# A minibinder at the strand edge of a Nudix hydrolase domain protein

The starting design is a 93-residue minibinder that lays its first strand along an edge strand of the target and rests its second helix on the adjoining sheet. The target is a Nudix hydrolase domain-containing protein from unclassified Candidatus Saccharibacteria. All structures and outcomes here are computed predictions, with nothing measured experimentally.

Target sequence: MDTDDAQIEKQPKLSVVLVIEREDGLHLQQRRLKQPYYGFWGHLTGKIRWGETMLEAAARELLEETGLAATLRVAGFYHKLDYDDESGDLLEDKYFCIVHGTSPQGTLLTETDGQHNEWMTIEEFEKKDKKFGSVVETIEIIQGAQVQVRERKYRYNSDDY

Starting design: GLLSQLEVSMTQKSFNKVVLEAKKKLRAQNGEDDDDDEDVDDVDLNIPSSEAVQFMKNFFDIVRQLVRDKKNGKPDPDFDFSFTEVEDDDDDQ

Backbone model:
């Protein structure tokens, strides 16, 4: 019973995605230094731990991954489902809480456990060869007058995953 | 490749109403009384992770229903939102 319940209880993953903005218009970006997607640029993301609230998880991830603290708010929700191109099986089911961070404090750690951190403009980010396509969209979301709610379904080749 | 997407833009007030409805549904699912009268202009979005997945499921169910109703010519007047929806309906591979 309990073991079977644990296997049956496969659930969507719940993560924060942090869009951290300096007063001079630069945004925090991370380059992955590990698989999958070695070398890809994107926002800081992290799983929400048992017993944390969404903003507590965001604050922890920001501090752990970058050394920073910031004023944080929930800016929207994003649901992403990834399917295997060959089998049609659901590979990932993730809810993201989009967290907007302003007035960051501290000194940015340039490398932490498998990530390289950098402040950059949107223009600099867009010139990167390897990058997650959602980054510009989420920056636009936090700048908009209305709250964004998004759901996306993708097909992936398992070799990329 | 992208199979489909739904993008919904809501006023802050409408977003807050969906949050409140999702939280109300969560309380009912947990067998709790519905006596928390949260101000729609000041909703608490800091939801503990033990409840957050079910809250998110409820939130997205409500949004999808609002979209379906609006598509079918029956928009809910209490909610102010627009949406775009794209599905891969021309797969000739």
């Amino acid at each position: 019973m309990d073991t079977d319940d644990a296997q049956i209880e496969k659930q969507p993953k719940l993560s924060v995605v942090l869009v951290i903005e300096r007063e001079d218009g630069l945004h925090l970006q991370q380059r992955r230094l590990k698989q999958p997607y070695y070398g890809f640029w994107g926002h800081l993301t992290g799983k929400i731990r048992w017993g944390e609230t969404m903003l507590e998880a965001a604050a922890r991830e920001l501090l752990e991954e970058t050394g920073l603290a910031a004023t944080l708010r929930v800016a929207g929700f994003y649901h992403k489902l990834d399917y295997d191109d060959e089998s049609g099986d659901l590979l990932e089911d993730k809810y993201f809480c989009i967290v907007h961070g302003t007035s960051p404090q501290g000194t940015l750690l340039t490398e932490t456990d498998g990530q390289h951190n950098e402040w950059m403009t949107i223009e600099e980010f867009e010139k990167k060869d390897k990058k997650f396509g959602s980054v510009v969209e989420t920056i636009e979301i936090i700048q908009g007058a209305q709250v964004q709610v998004r759901e996306r379904k993708y097909r992936y080749n398992s070799d990329d995953y | 490749g992208l199979l489909s997407q739904l993008e919904v833009s809501m006023t802050q007030k409408s977003f807050n109403k969906v949050v409140l409805e999702a939280k109300k549904k969560l309380r009912a699912q947990n067998g709790e009384d519905d006596d928390d009268d949260e101000d729609v202009d000041d909703v608490d979005l800091n939801i503990p992770s033990s409840e957050a997945v079910q809250f998110m499921k409820n939130f997205f169910d409500i949004v999808r229903q609002l979209v379906r109703d609006k598509k079918n010519g029956k928009p809910d007047p209490d909610f102010d939102f627009s949406f775009t929806e794209v599905e891969d309906d021309d797969d000739d591979q």

Binder residues 1 to 10 pair with target V147 to R155 through backbone hydrogen bonds. The second helix covers a largely nonpolar patch that includes target L14, F77, Y95 and V149, and F15 joins it from the first helix.

Each mutant is made from, and compared with, the parent sequence, meaning the best design so far. Target residues are always marked as such, and all others belong to the binder.

## The paired strand and its surroundings

Do L45F and S50A leave the predicted affinity intact?

Result: Yes, predicted affinity is intact, and the parent sequence stays as it is. In the loop, F45 keeps leucine's contact with target V74 and also reaches target F77. A50 rests against target W50, which serine only grazes. These added contacts, and others elsewhere, bring no clear benefit.

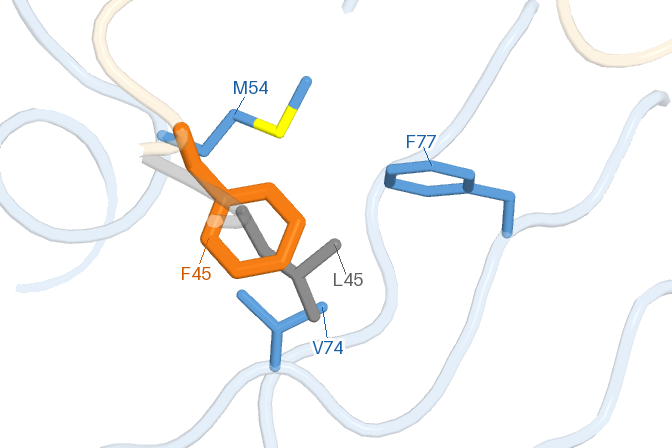
L45F beside target M54, V74 and F77, with the old side chain in gray, the new one in orange and target residues in blue. Throughout, dashed lines are the polar contacts of just the one model drawn; the text goes by what most predictions agree on, which may be fewer bonds.

For the G1E mutant, in which direction, if any, does predicted binding move?

Result: In neither direction, so the change is not kept. Glycine and glutamate both make a backbone hydrogen bond to target R155 at the tip of the strand, an interaction that needs no particular side chain.

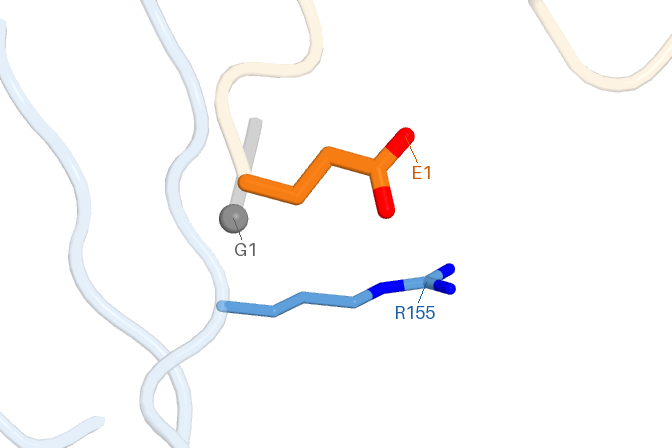
G1E beside target R155.

Is S4W an upgrade over the parent sequence for predicted binding?

Result: No, it is a sideways move, and serine stays. Tryptophan preserves the strand's backbone bond to target K153 and adds side-chain contact with target E151 and K153. Covering these flexible, charged residues may simply be worth little.

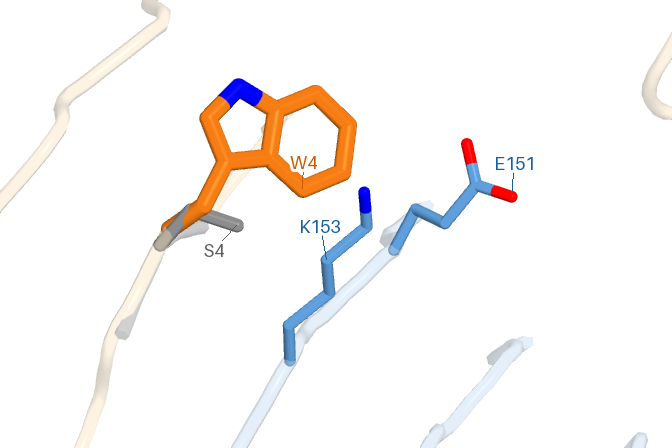
S4W with target E151 and K153.

Are G1E and F15M expected to let the binder engage the target more strongly?

Result: No, less strongly, and neither is kept. E1 now forms a salt bridge with target R155, while M15 holds on to target F77 and V147 but loses phenylalanine's contact with target V149. Because G1E alone is neutral, the likely cause is the loss of the aromatic ring from the first helix.

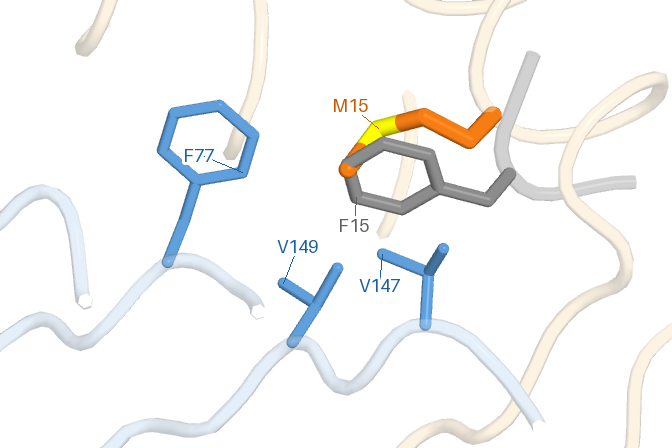
F15M among target F77, V147 and V149.

Were the binder to carry E7T and N46D, how would it fare against the target?

Result: It is predicted to be on par with the parent sequence, which is retained. In the strand, T7 trades glutamate's salt bridges with target R150 and R152 for a hydrogen bond to the latter. In the loop, D46 stays against target T53 and adds a hydrogen bond to it. Either the salt bridges matter little or the new bonds compensate.

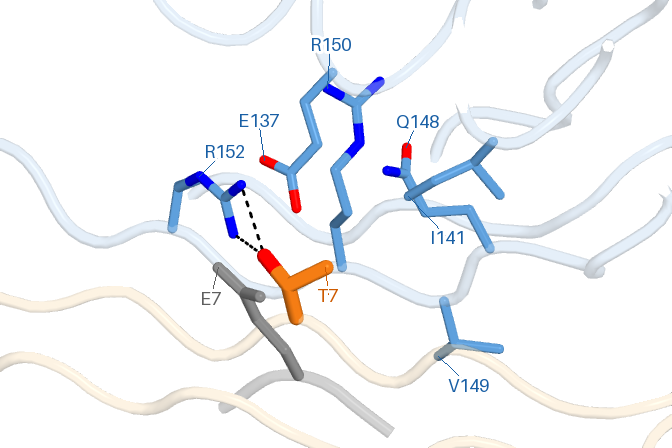
E7T near target Q148, R150 and R152.

## The second helix and positions around it

Do K57Y and F59M leave the modelled affinity intact?

Result: No, modelled affinity drops, and both are discarded. Y57 still touches target P12 and Y95 but lacks lysine's hydrogen bond to target Q11. M59 keeps target F77 and loses target V149, and V53 also parts from target P12. Either change could be weakening the helix's fit.

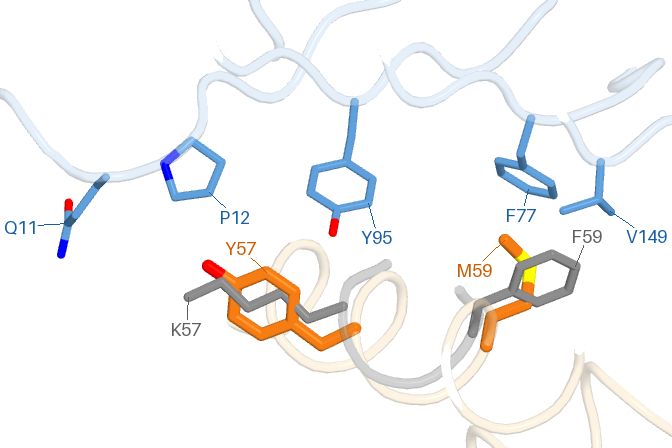
K57Y and F59M with target Q11, P12, F77, Y95 and V149.

Which way, if at all, does D88F shift predicted binding?

Result: Upward, as predicted binding improves, and D88F enters the parent sequence. Position 88 lies in the binder's second strand, where neither aspartate nor phenylalanine makes lasting contact with the target. The contacts do not explain this gain.

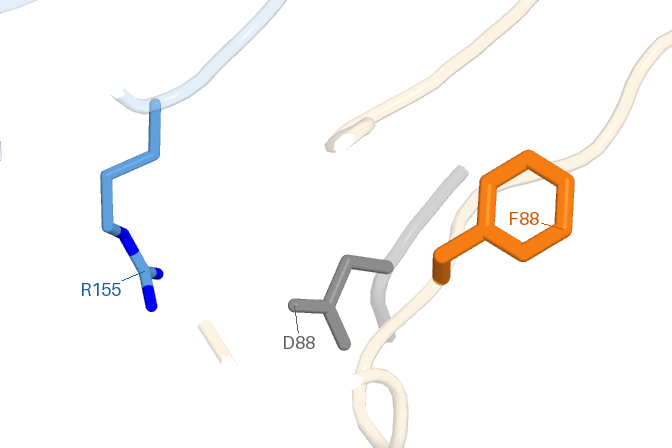
D88F with target R155.

Does combining Q12L with F60N upgrade predicted binding?

Result: No, it is a large downgrade and is not kept. In the first helix, L12 settles against target V147, which glutamine only skims. F60 lies against target F77, Y78, H79, Y95 and V149, whereas N60 merely brushes target H79 and Y95. M56 and K57 lose contacts too. A small polar amide in this aromatic-rich site is the probable cause, though it is not tested alone.

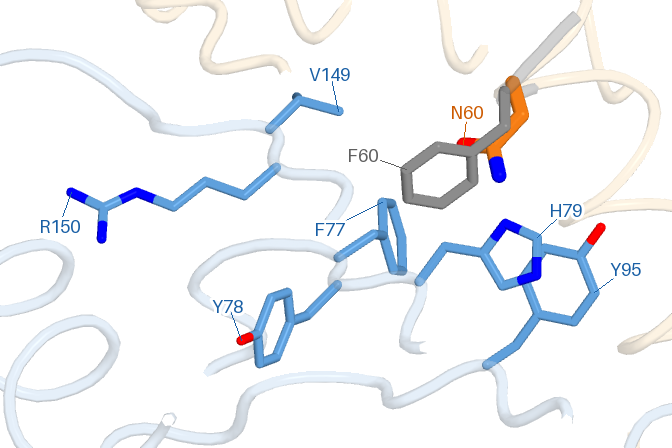
F60N facing target F77, Y78, H79, Y95 and V149.

Are S9H and M56A predicted to make the binder engage more strongly?

Result: No, far less strongly, so the parent sequence stands. H9 touches target Q146 and Q148 but lacks serine's hydrogen bond to the latter. M56 spans target L14, M54, F77 and Y95, of which alanine reaches only the last. An unfilled hydrophobic space is a plausible explanation, although H9 may share the blame.

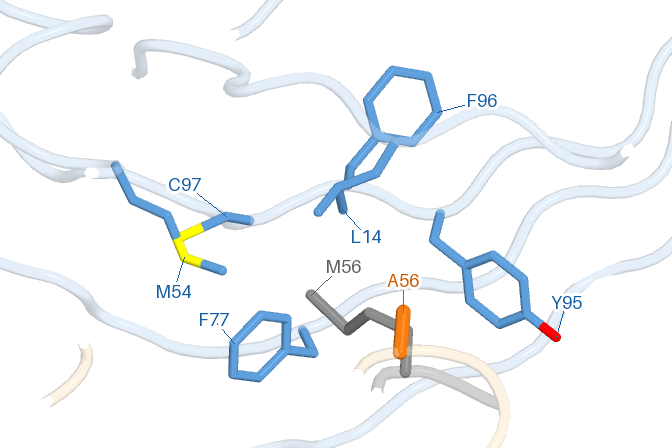
M56A with target L14, M54, F77 and Y95.

How would a binder carrying V63L fare relative to the parent sequence?

Result: It is predicted to fare worse, and valine stays. Both side chains meet target V149, and the contact that disappears is farther along the helix, between S50 and target W50. The longer leucine may nudge the helix out of position, but the local contacts do not settle this.

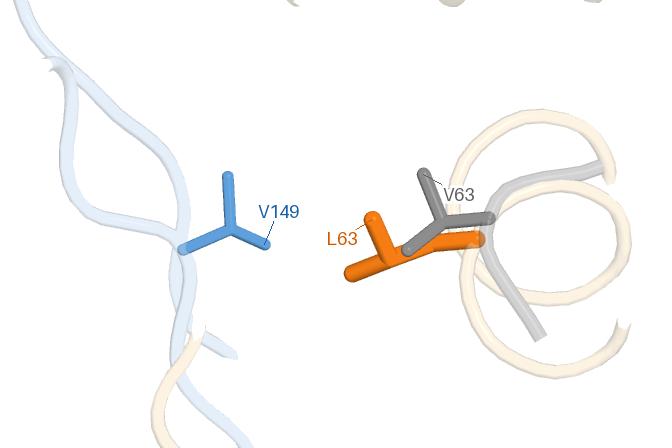
V63L beside target V149.

Do L3I and A52Q leave the predicted affinity where it is?

Result: No, predicted affinity actually increases, and both join D88F in the parent sequence. Like leucine, I3 bonds through its backbone to target K153 and lies along target K153, Y154 and R155. Q52 makes fuller contact with target L14 than alanine does and hydrogen-bonds to the backbone of target E52. V53 also takes over from M56 against target L14, while S9 loses its bond to target Q148. The new contacts point to glutamine, but neither change is isolated.

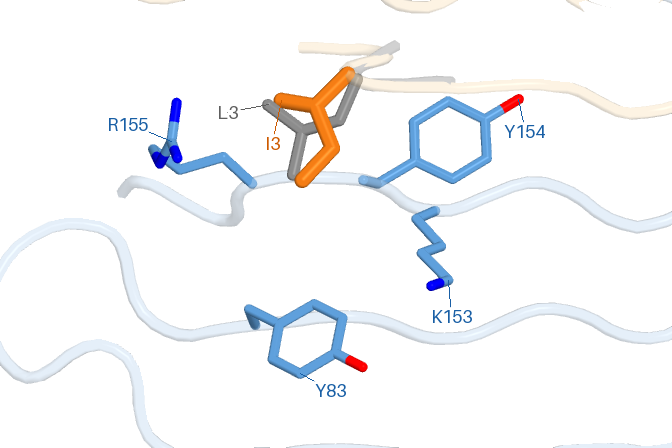
L3I alongside target Y83, K153, Y154 and R155.

For the mutant with M56V and F59S, what is the direction of any shift in computed binding?

Result: Downward, as computed binding deteriorates, and neither is carried forward. V56 keeps target F77 and Y95 but loses target M54, while S59 keeps target F77 but loses target V149. Both side chains are shorter, so poorer coverage of the nonpolar patch is a reasonable inference.

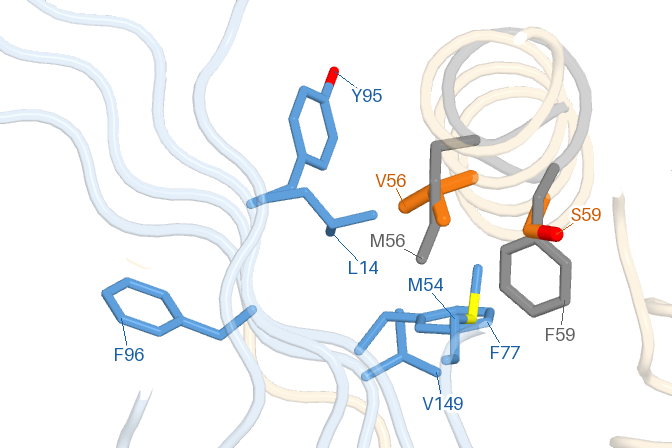
M56V and F59S with target M54, F77, Y95 and V149.

## The acidic loop beyond the interface

Are D33E and D37E together an upgrade for predicted binding?

Result: No, they amount to a sideways move and are left behind. Both preserve negative charge at loop positions that have no persistent target contact before or after. A hydrogen bond appears between Q93 and target R155, without evident benefit.

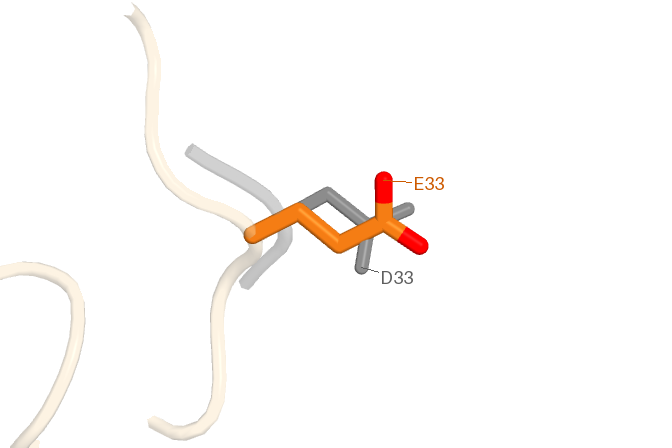
D33E, with no target residue close enough to draw.

Is V40P expected to let the binder engage more strongly?

Result: No, about as strongly, and the parent sequence keeps valine. Neither residue holds a contact with the target, and the loop seems to tolerate proline's restricted backbone. L45 additionally reaches target F77, to no clear effect.

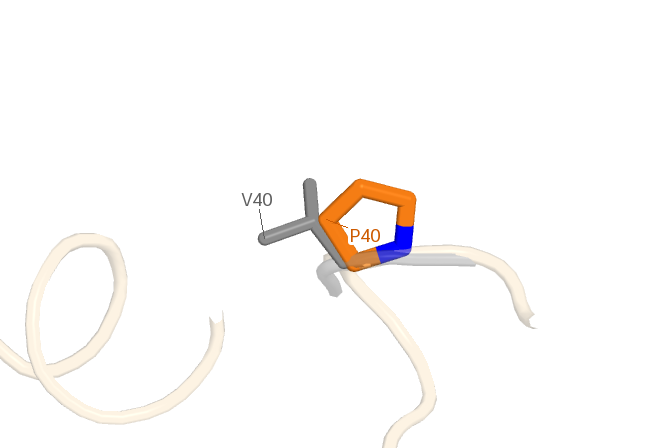
V40P, with no target residue near enough to show.

## Where the strand ends and the second helix begins

Were the binder to carry S9W and M10L, how would it compare with the parent sequence?

Result: It is predicted to fare better, and both changes are adopted. S9 by now only skims target I141, Q146 and V147, whereas W9 lies against target Q146 and Q148 and hydrogen-bonds to the latter. L10 retains methionine's backbone bond to target V147 and its contact with target V149, although V8 loses that residue. Tryptophan's broad ring may supply the gain, but a contribution from leucine cannot be excluded.

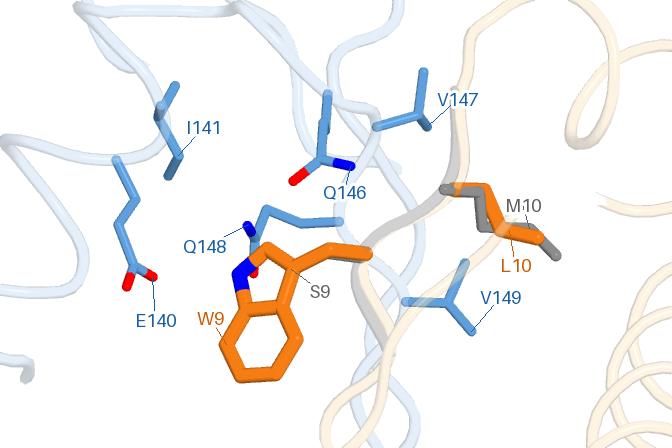
S9W and M10L along target Q146, V147, Q148 and V149.

Does S49Y leave the computed affinity intact?

Result: No, computed affinity falls, and serine is retained. S49 touches target W50 and G51 and hydrogen-bonds to the glycine's backbone. Tyrosine spreads over target I48, R49 and W50 but gives up that bond, and S50 separates from target W50. This target loop appears to suit a small, close hydrogen-bonding partner better than a bulky ring.

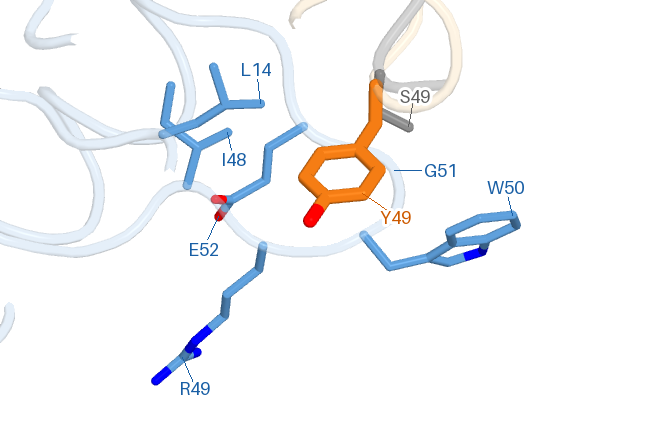
S49Y beside target I48, R49, W50 and G51.

With L10H and M56I, which way, if any, does predicted binding go?

Result: Sharply downward, and neither is kept. In the parent sequence, L10 pairs with target V147 and touches target V149, while M56 meets target M54, F77 and Y95. The mutant cannot be placed reliably on the target, so its contacts are unknown. A polar histidine or a beta-branched isoleucine could fit poorly at these sites, but that is conjecture.

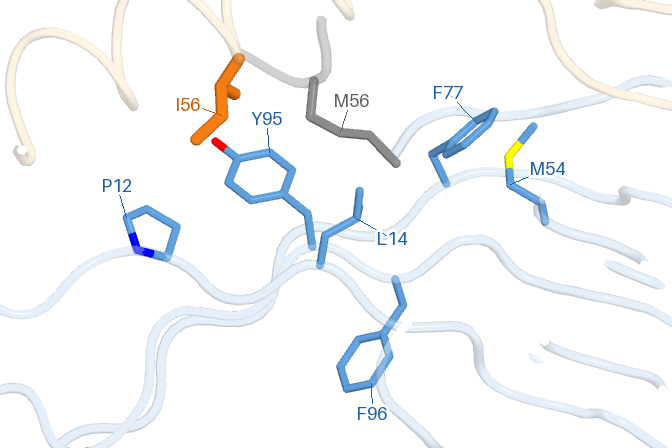
M56I with target L14, M54, F77 and Y95.

## The interface as a whole

The best design overall carries L3I, S9W, M10L, A52Q and D88F. It is predicted to bind far better than the starting design, with a confidently modelled interface.

Final design: GLISQLEVWLTQKSFNKVVLEAKKKLRAQNGEDDDDDEDVDDVDLNIPSSEQVQFMKNFFDIVRQLVRDKKNGKPDPDFDFSFTEVEFDDDDQ

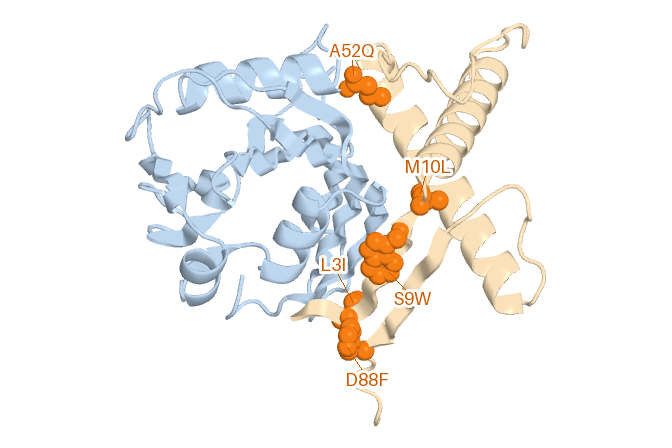
The whole final complex, with the target in pale blue, the binder in pale orange and side chains that differ from the start as orange spheres.

The predictions favor a binder strand whose backbone pairs with target V147 to R155. Positions 1, 4 and 7 tolerate the substitutions tried. Tryptophan at 9 with leucine at 10 is favored, as is isoleucine at 3 together with glutamine at 52 in the helix. Phenylalanine at 88 also helps, for reasons the contacts do not reveal.

Over target F77, Y95 and V149, the predictions favor well-fitted hydrophobic side chains: phenylalanine at 15, 59 and 60, methionine at 56 and the compact valine at 63. The evidence for 56, 59 and 60 comes only from paired changes. Beside this patch, serine at 49 and glutamine at 52 supply hydrogen bonds to the backbone of target G51 and E52.

The changes to avoid, on these predictions, are smaller or polar residues in the hydrophobic cluster and extra bulk at 49 or 63. Added contact alone is no guarantee of improvement, as the favored designs keep the nonpolar patch covered while preserving the hydrogen bonds to the target's backbone.